# A minibinder against a cytochrome c-type biogenesis protein

A lone tryptophan stood midway along a largely hydrophobic helical stretch of the target, a cytochrome c-type biogenesis protein H Ig-like domain-containing protein from unclassified Elusimicrobiota. The site also included two loop arginines and a short strand.

Target sequence: MLRKLTLLLLLAAAVFAGWKFGYQAALRYFFRVSGTVSVRPDLLNALPGANSMLFVVVRNSGGVPVAVKKIINPAFPARFEMGPSNLIMPDLLTRRIYLEAALNTHGQLGENRRGDLRGELSSGAAIISKGLSVTLDTRIK

The starting binder had 66 residues and two helices: MEEILDKFEKDMFQAPTEVLEELFETFLKNDGDISDEDLIKILSVFLKKMFSVFSDFKKKVDAYFN

Predicted structure:
């Protein structure tokens, strides 16, 4: 009798844990975003001639970067596709995400230097999205 | 896509709730005793339901990217 109650509670706990981890695993497995990065026309003359790196960064609803893709020497408009292989913090992925892009020549994603270009989506997107459009519209001075 | 994600989230939350309700209902009906056969049956139903929820979600995601 008491052993059966203990087994019932353990099973309920296992069901809950399996469900919770299953939901998070689904978010990671089905993560897929795609779109293009464009440059605002008045900033085309600010593009580096060579050795540029375009970083497309996905942040969770709390602002934490959870996925990154680097495109070396991009041609604009630059098409990107990101999936589970681009996740750097998969356990922190949320169903709503925020997309940003940064173009630089120094390779340091979290550092703003003079001449870097950046842009972001004005609103969030679902973790499964296509046809996203980000415009590099800010030049670091 | 928000509608697909809303349904998936709702189904994922409802599946364990329904199983736990069945477990406790069976436990109470049997005066605090539940057979191994009943436990296996309830677990089997839960696994089939979870598989169905994931399968439906995958089908809708695949259709979205068509």
């Amino acid at each position: 009798m008491l052993r059966k109650l203990t087994l019932l509670l353990l099973l309920a706990a296992a069901v809950f844990a399996g469900w919770k981890f299953g939901y998070q695993a689904a978010l990671r497995y089905f993560f897929r975003v795609s779109g293009t990065v464009s440059v605002r026309p008045d900033l085309l003359n600010a593009l580096p001639g060579a050795n540029s790196m375009l970083f497309v960064v996905v942040r969770n609803s709390g602002g934490v970067p959870v996925a990154v893709k680097k495109i070396i020497n991009p041609a604009f408009p630059a098409r990107f596709e990101m999936g589970p292989s681009n996740l750097i913090m998969p356990d922190l992925l949320t169903r709503r995400i925020y997309l940003e892009a940064a173009l630089n020549t120094h390779g340091q994603l979290g550092e703003n230097r003079r001449g870097d270009l950046r842009g972001e989506l004005s609103s969030g997107a679902a973790i499964i999205s296509k046809g996203l459009s980000v415009t590099l519209d800010t030049r670091i001075k | 896509m928000e509608e697909i994600l809303d349904k998936f989230e709702k189904d994922m939350f409802q599946a364990p709730t329904e199983v736990l309700e069945e477990l406790f209902e069976t436990f109470l009906k049997n005066d605090g005793d539940i057979s191994d056969e009943d436990l296996i049956k309830i677990l089997s139903v839960f696994l089939k339901k979870m598989f169905s929820v994931f399968s439906d979600f995958k089908k809708k995601v695949d259709a979205y990217f068509n």

All structures were generated by a model, and all effects on binding were predicted from them, not measured. Each candidate was made from the working design, meaning the best one so far.

(1) A63K put lysine in place of a second-helix alanine that had no steady contact with the target. Against the starting design, it was predicted to leave binding about the same. The lysine found no partner either, which probably explained the indifference, and was not kept.

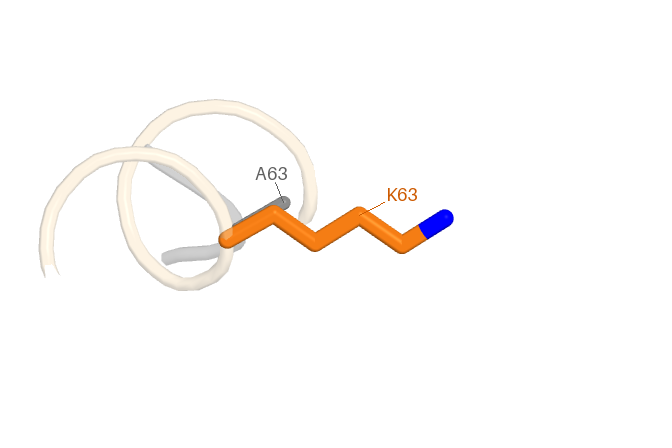
A63K, with the old side chain gray and the new one orange; target residues, blue in close-ups, were too distant to draw. Only one of the repeated predictions is pictured each time, with dashes for its possible hydrogen bonds; the description keeps to bonds found in a majority of the models.

(2) L5A and F24M altered two first-helix residues, which had rested on target R95 and L8 respectively. In a word, the prediction was worse. No reliable bound arrangement emerged; lost hydrophobic packing was a plausible cause, but neither replacement could be singled out.

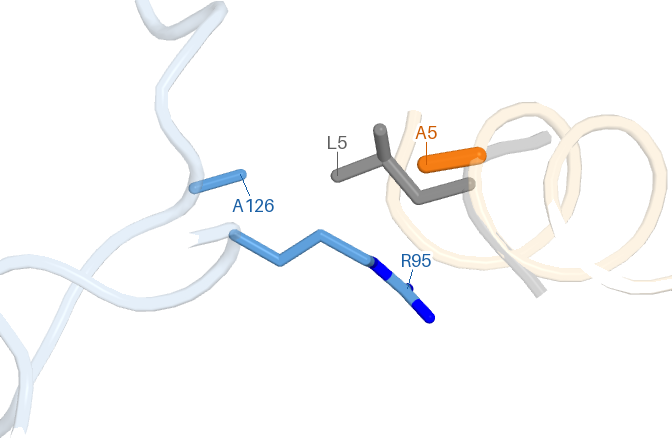
L5A, with target R95 and A126.

(3) F65Y added a hydroxyl to the binder's last residue, which lay against target R32, I128 and K130. Predicted binding afterward was essentially unchanged. Tyrosine kept those contacts and hydrogen-bonded to the R32 backbone, while binder E9 stopped packing against target R95. The new bond may merely have replaced one to water.

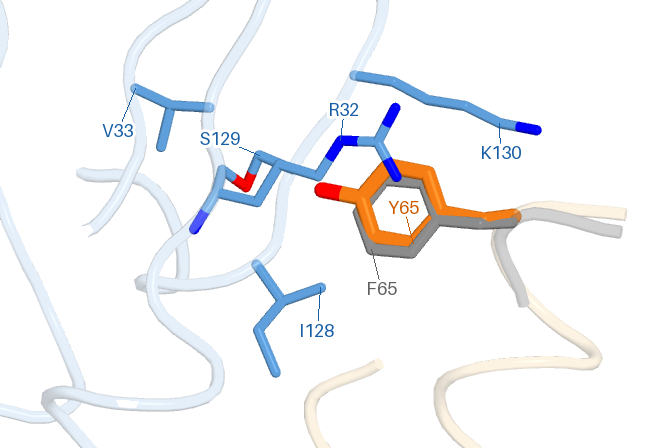
F65Y, with target R32, V33, I128, S129 and K130.

(4) F13A removed a first-helix ring that grazed target W19, and F65N removed the terminal ring from target R32, I128 and K130. The pair was predicted to leave the binder level with the working design. A13 and N65 only brushed the same neighbors, suggesting that neither ring was essential.

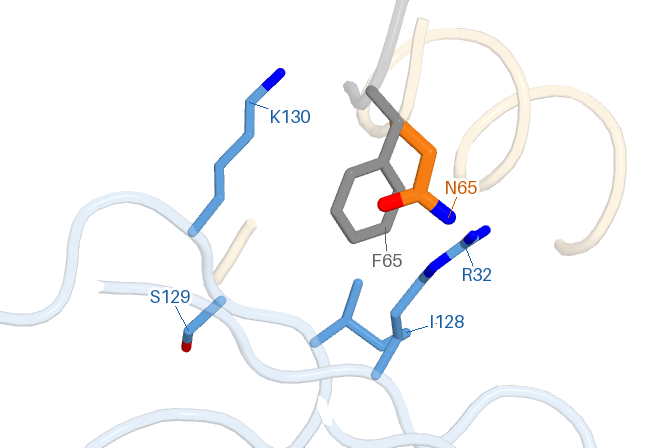
F65N, with target R32, I128, S129 and K130.

(5) L5V shortened the first-helix leucine that leaned on target R95. The computed verdict, in a word, was worse. Valine only skimmed target R95, A126 and I128, and binder E2 lost its salt bridge to R95, although binder F54 gained contact with target F30. Leucine's reach may have held the arginine in place for its acidic partners.

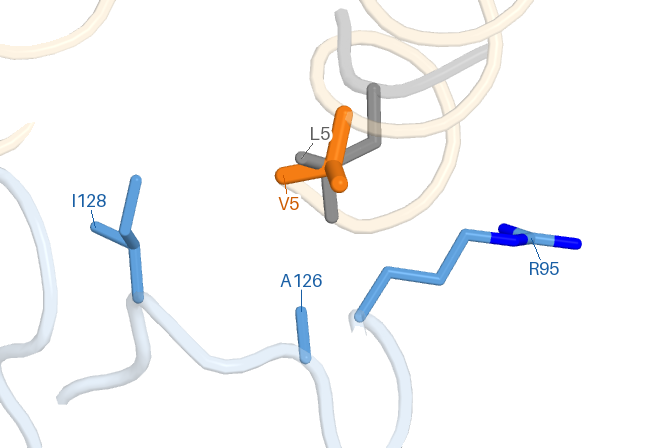
L5V, with target R95, A126 and I128.

(6) F8S exchanged a first-helix phenylalanine, seated against target Y23 and A26, for serine. Predicted binding was greatly reduced. The binder could no longer be placed with confidence, probably because a small polar side chain could not cover the hydrophobic patch beneath the ring.

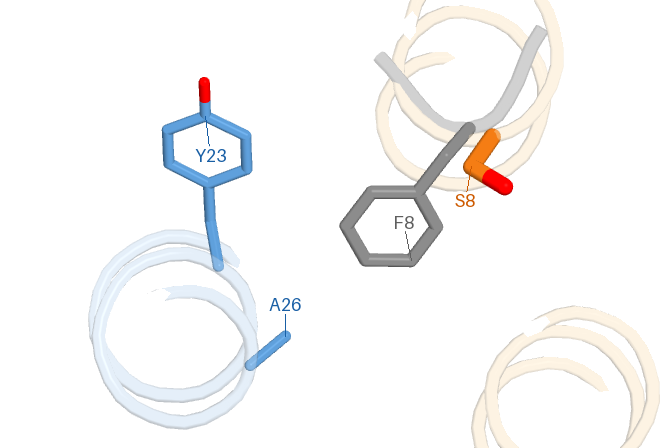
F8S, with target Y23 and A26.

(7) D6N removed the charge from a first-helix aspartate that formed a salt bridge with target R95. Against the working design, it was expected to make little difference. Asparagine hydrogen-bonded to the same arginine, and binder E2 and E9 presumably supplied enough negative charge.

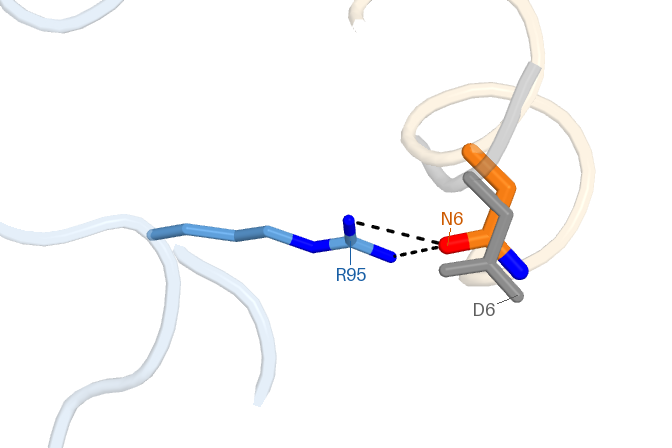
D6N, with target R95.

(8) L23K changed a first-helix leucine touching target L8 and L11, and F57Y changed a second-helix ring touching target F30 and I128. In short, the prediction was far worse. No dependable complex was obtained. Burying a charge among leucines could have been costly, but so could burying the new hydroxyl, and the effects were not separated.

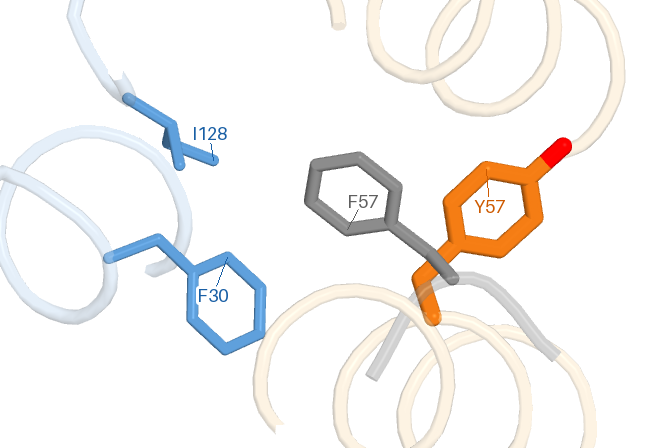
F57Y, with target F30 and I128.

(9) M1I replaced the binder's first residue, which met target I128, and F54G stripped a second-helix ring from target G22 and A26. Modelled binding was reduced. Isoleucine still met I128, whereas glycine held no steady contact. The uncovered patch and glycine's flexibility offered likely reasons, though M1I could not be cleared.

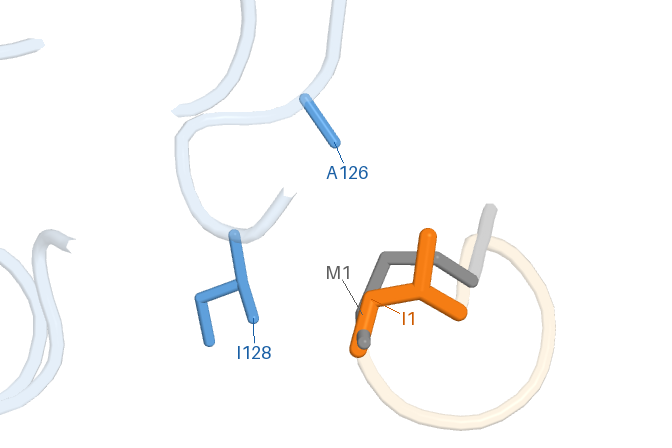
M1I, with target A126 and I128.

(10) E2D shortened a first-helix glutamate salt-bridged to target R95 and R96, and M50L replaced a second-helix methionine that grazed target G18 and W19. Together they were predicted to leave the binder about as good as before. D2 had only a backbone hydrogen bond to R95, and L50 had no lasting contact. The lost salt bridges may have been worth little in competition with water.

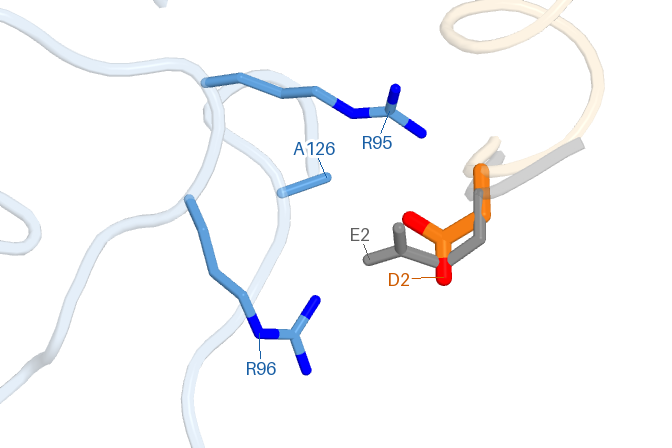
E2D, with target R95, R96 and A126.

(11) F27L removed a first-helix ring from target L5 and L8, while F65N removed the one against target R32, I128 and K130. In a word, the forecast was neutral. L27 had no steady partner, N65 brushed I128 and K130, and binder L20 and L23 lost contact with target A12 and L11 respectively. The contacts did not explain why these losses were tolerated.

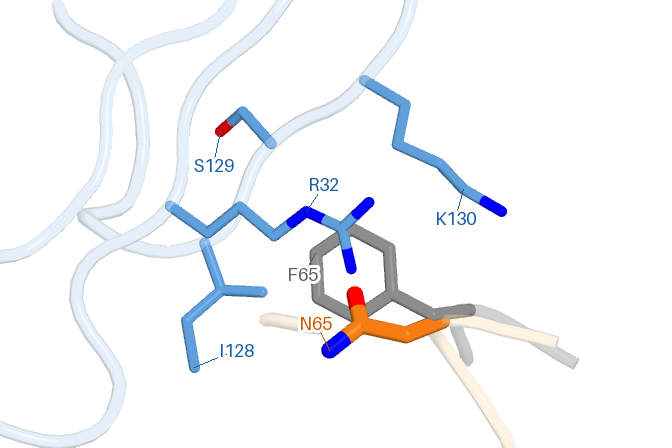
F65N, with target R32, I128, S129 and K130.

(12) L20F enlarged a first-helix leucine lying on target A12 and F16. Computed binding was about unchanged. Phenylalanine made no steady contact, but binder I34, in the connecting loop, gained one with target L8, perhaps in compensation.

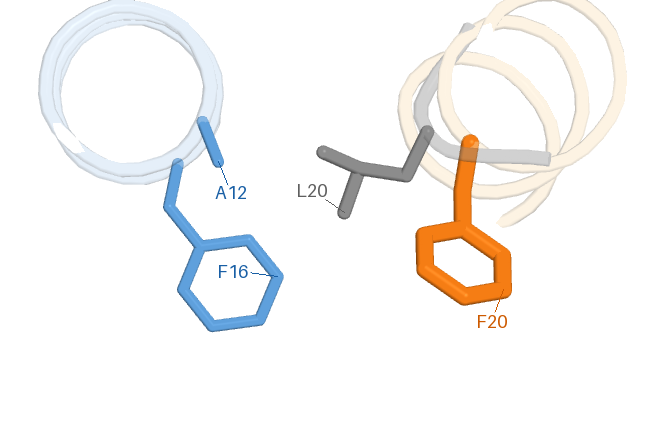
L20F, with target A12 and F16.

(13) M12F replaced a first-helix methionine that nestled against target W19 and Y23 and made a backbone hydrogen bond to W19. This candidate was predicted to roughly match the working design. The ring preserved those interactions and reached target G22; binder F13 gained target Y23, while binder E9 lost its packing against target R95. Either large hydrophobic side chain seemed to suffice.

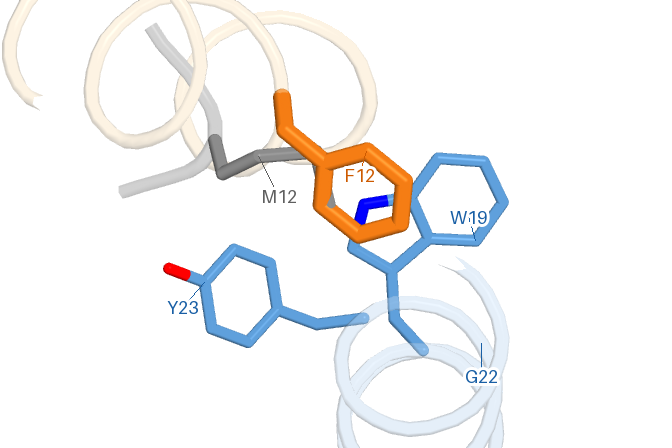
M12F, with target W19, G22 and Y23.

(14) G32E changed a loop glycine that skimmed target M1, and F57H changed the ring resting on target F30 and I128. The prediction came down to one word, worse. E32 made a backbone hydrogen bond to target K4, and binder F46 and K58 gained packing. However, H57 retained only F30, and binder Y64 lost a hydrogen bond to the target K130 backbone. A looser hold on the strand may have outweighed the gains, though neither replacement was tested alone.

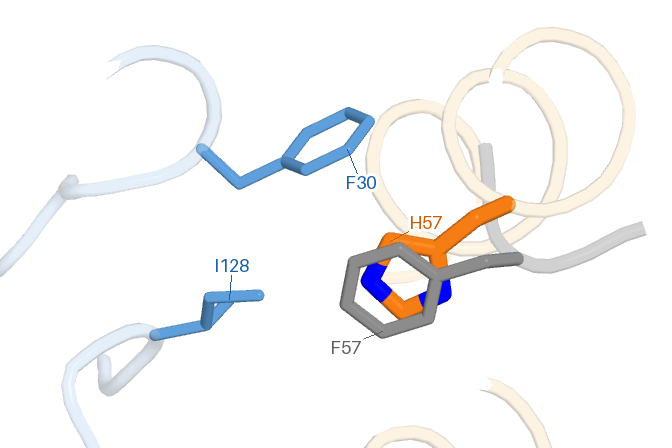
F57H, with target F30 and I128.

(15) L39V and F65N were made on the still unaltered starting design. Binder L39, in the second helix, had grazed target L11, and F65 had lain against target R32, I128 and K130. Predicted binding was improved, and this candidate became the working design. Valine settled against L11, while asparagine only brushed I128 and K130. A closer hydrophobic fit was a plausible reason, since earlier pairs containing F65N had been neutral, but L39V was never isolated.

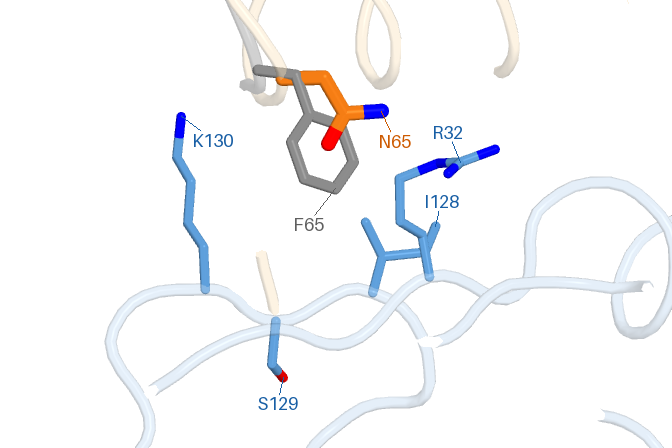
F65N, with target R32, I128, S129 and K130.

(16) L20F replaced the leucine now touching target A12 and V15, and D36E lengthened a second-helix aspartate with no steady contact. Against the working design, the pair was predicted to give a better binder, and both were carried forward. E36 formed a salt bridge with target R3 and lay against target L7; F20 had no steady partner, and binder F24 lost target L8. L20F alone had been neutral, which pointed to glutamate's longer reach, although the background had since changed.

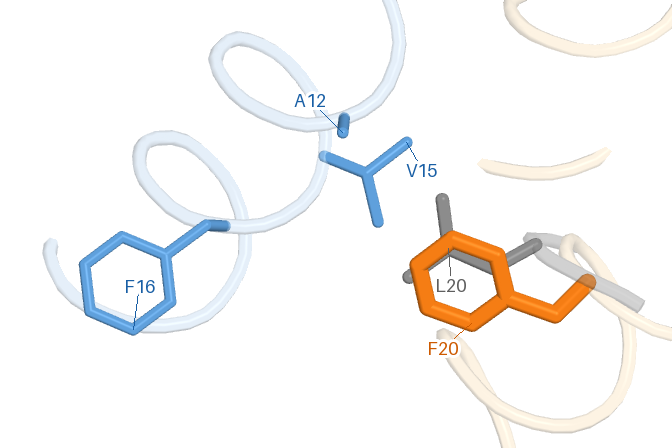
L20F, with target A12, V15 and F16.

(17) K41S shortened a second-helix lysine that made no lasting contact. The computed result, in a word, was neutral, and the working design stood. Serine also lacked a partner, so the position probably lay outside the interface.

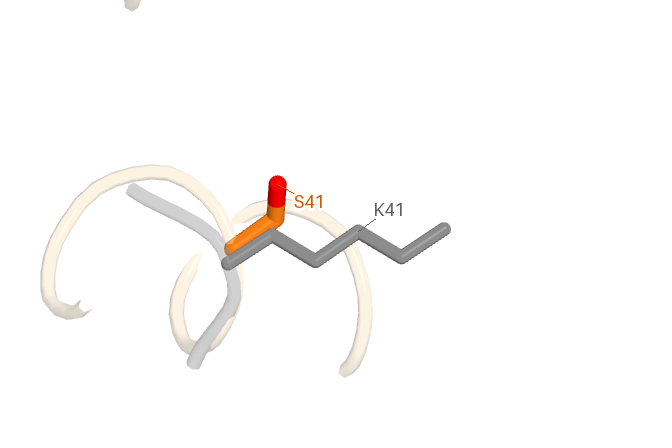
K41S, with no target residue near enough to draw.

(18) F27L replaced a first-helix ring that by now had no steady target contact. Modelled binding was improved, and the replacement was kept. Leucine had no steady contact either, but binder G32 gained a backbone hydrogen bond to target K4, and binder I34 and L43 reached target L7 and A14 respectively. Binder D33 lost its salt bridge to K4. The smaller side chain may have let the loop settle closer, a benefit that apparently depended on context, given candidate 11.

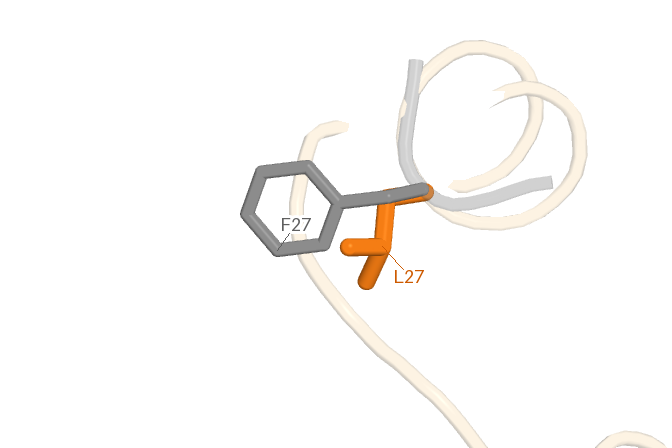
F27L, with no target residue near enough to draw.

(19) L5D and V19W altered first-helix residues that rested on target R95 and V15 respectively. They were predicted to leave a far poorer binder and were dropped. No trustworthy bound arrangement was found. Aspartate, despite complementing the arginine's charge, lacked leucine's nonpolar reach, and tryptophan may have crowded the target helix; either could have been responsible.

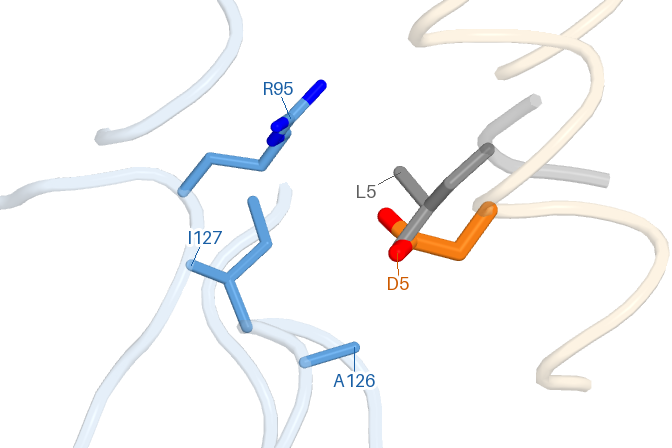
L5D, with target R95, A126 and I127.

The best design was candidate 18, carrying L20F, F27L, D36E, L39V and F65N. It was predicted to bind far better than the start, and its interface was modelled with confidence.

Final sequence: MEEILDKFEKDMFQAPTEVFEELFETLLKNDGDISEEDVIKILSVFLKKMFSVFSDFKKKVDAYNN

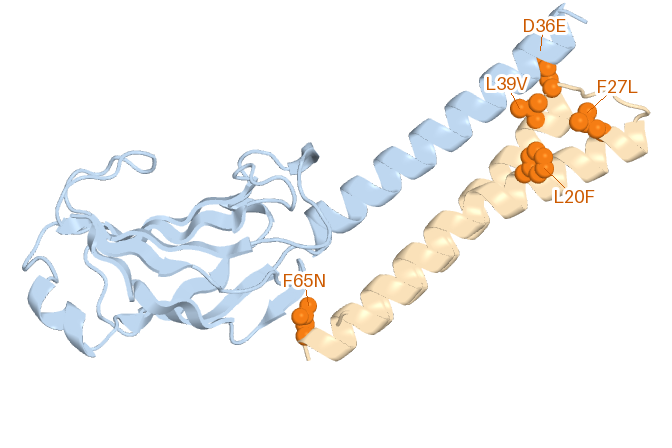
The final complex, with the target pale blue, the binder pale orange and side chains that differ from the start as orange spheres.

The predictions favored a long hydrophobic face laid along the target helix. Binder F8 and F54 supplied rings around target G22, Y23 and A26, methionine or phenylalanine at binder position 12 covered target W19, and binder L23 met target L8 and L11. Binder F57, V61 and Y64 spanned target F30, I128 and K130. Target R95 was best served by leucine at binder position 5, with acidic neighbors that tolerated conservative change. The contacts gained in improved candidates clustered near the start of the target helix, with valine at binder position 39, glutamate at 36 and, seemingly indirectly, leucine at 27. In the final model E36 kept target L7 but not its salt bridge. Binder positions 41, 63 and 65 were permissive.

The predictions most clearly disfavored shortening binder L5 or trading the F8 ring for a small polar group. Less certainly, because the evidence came from paired replacements, they argued against bulk at binder position 19, charge at 23, glycine at 54 and more polar rings at 57.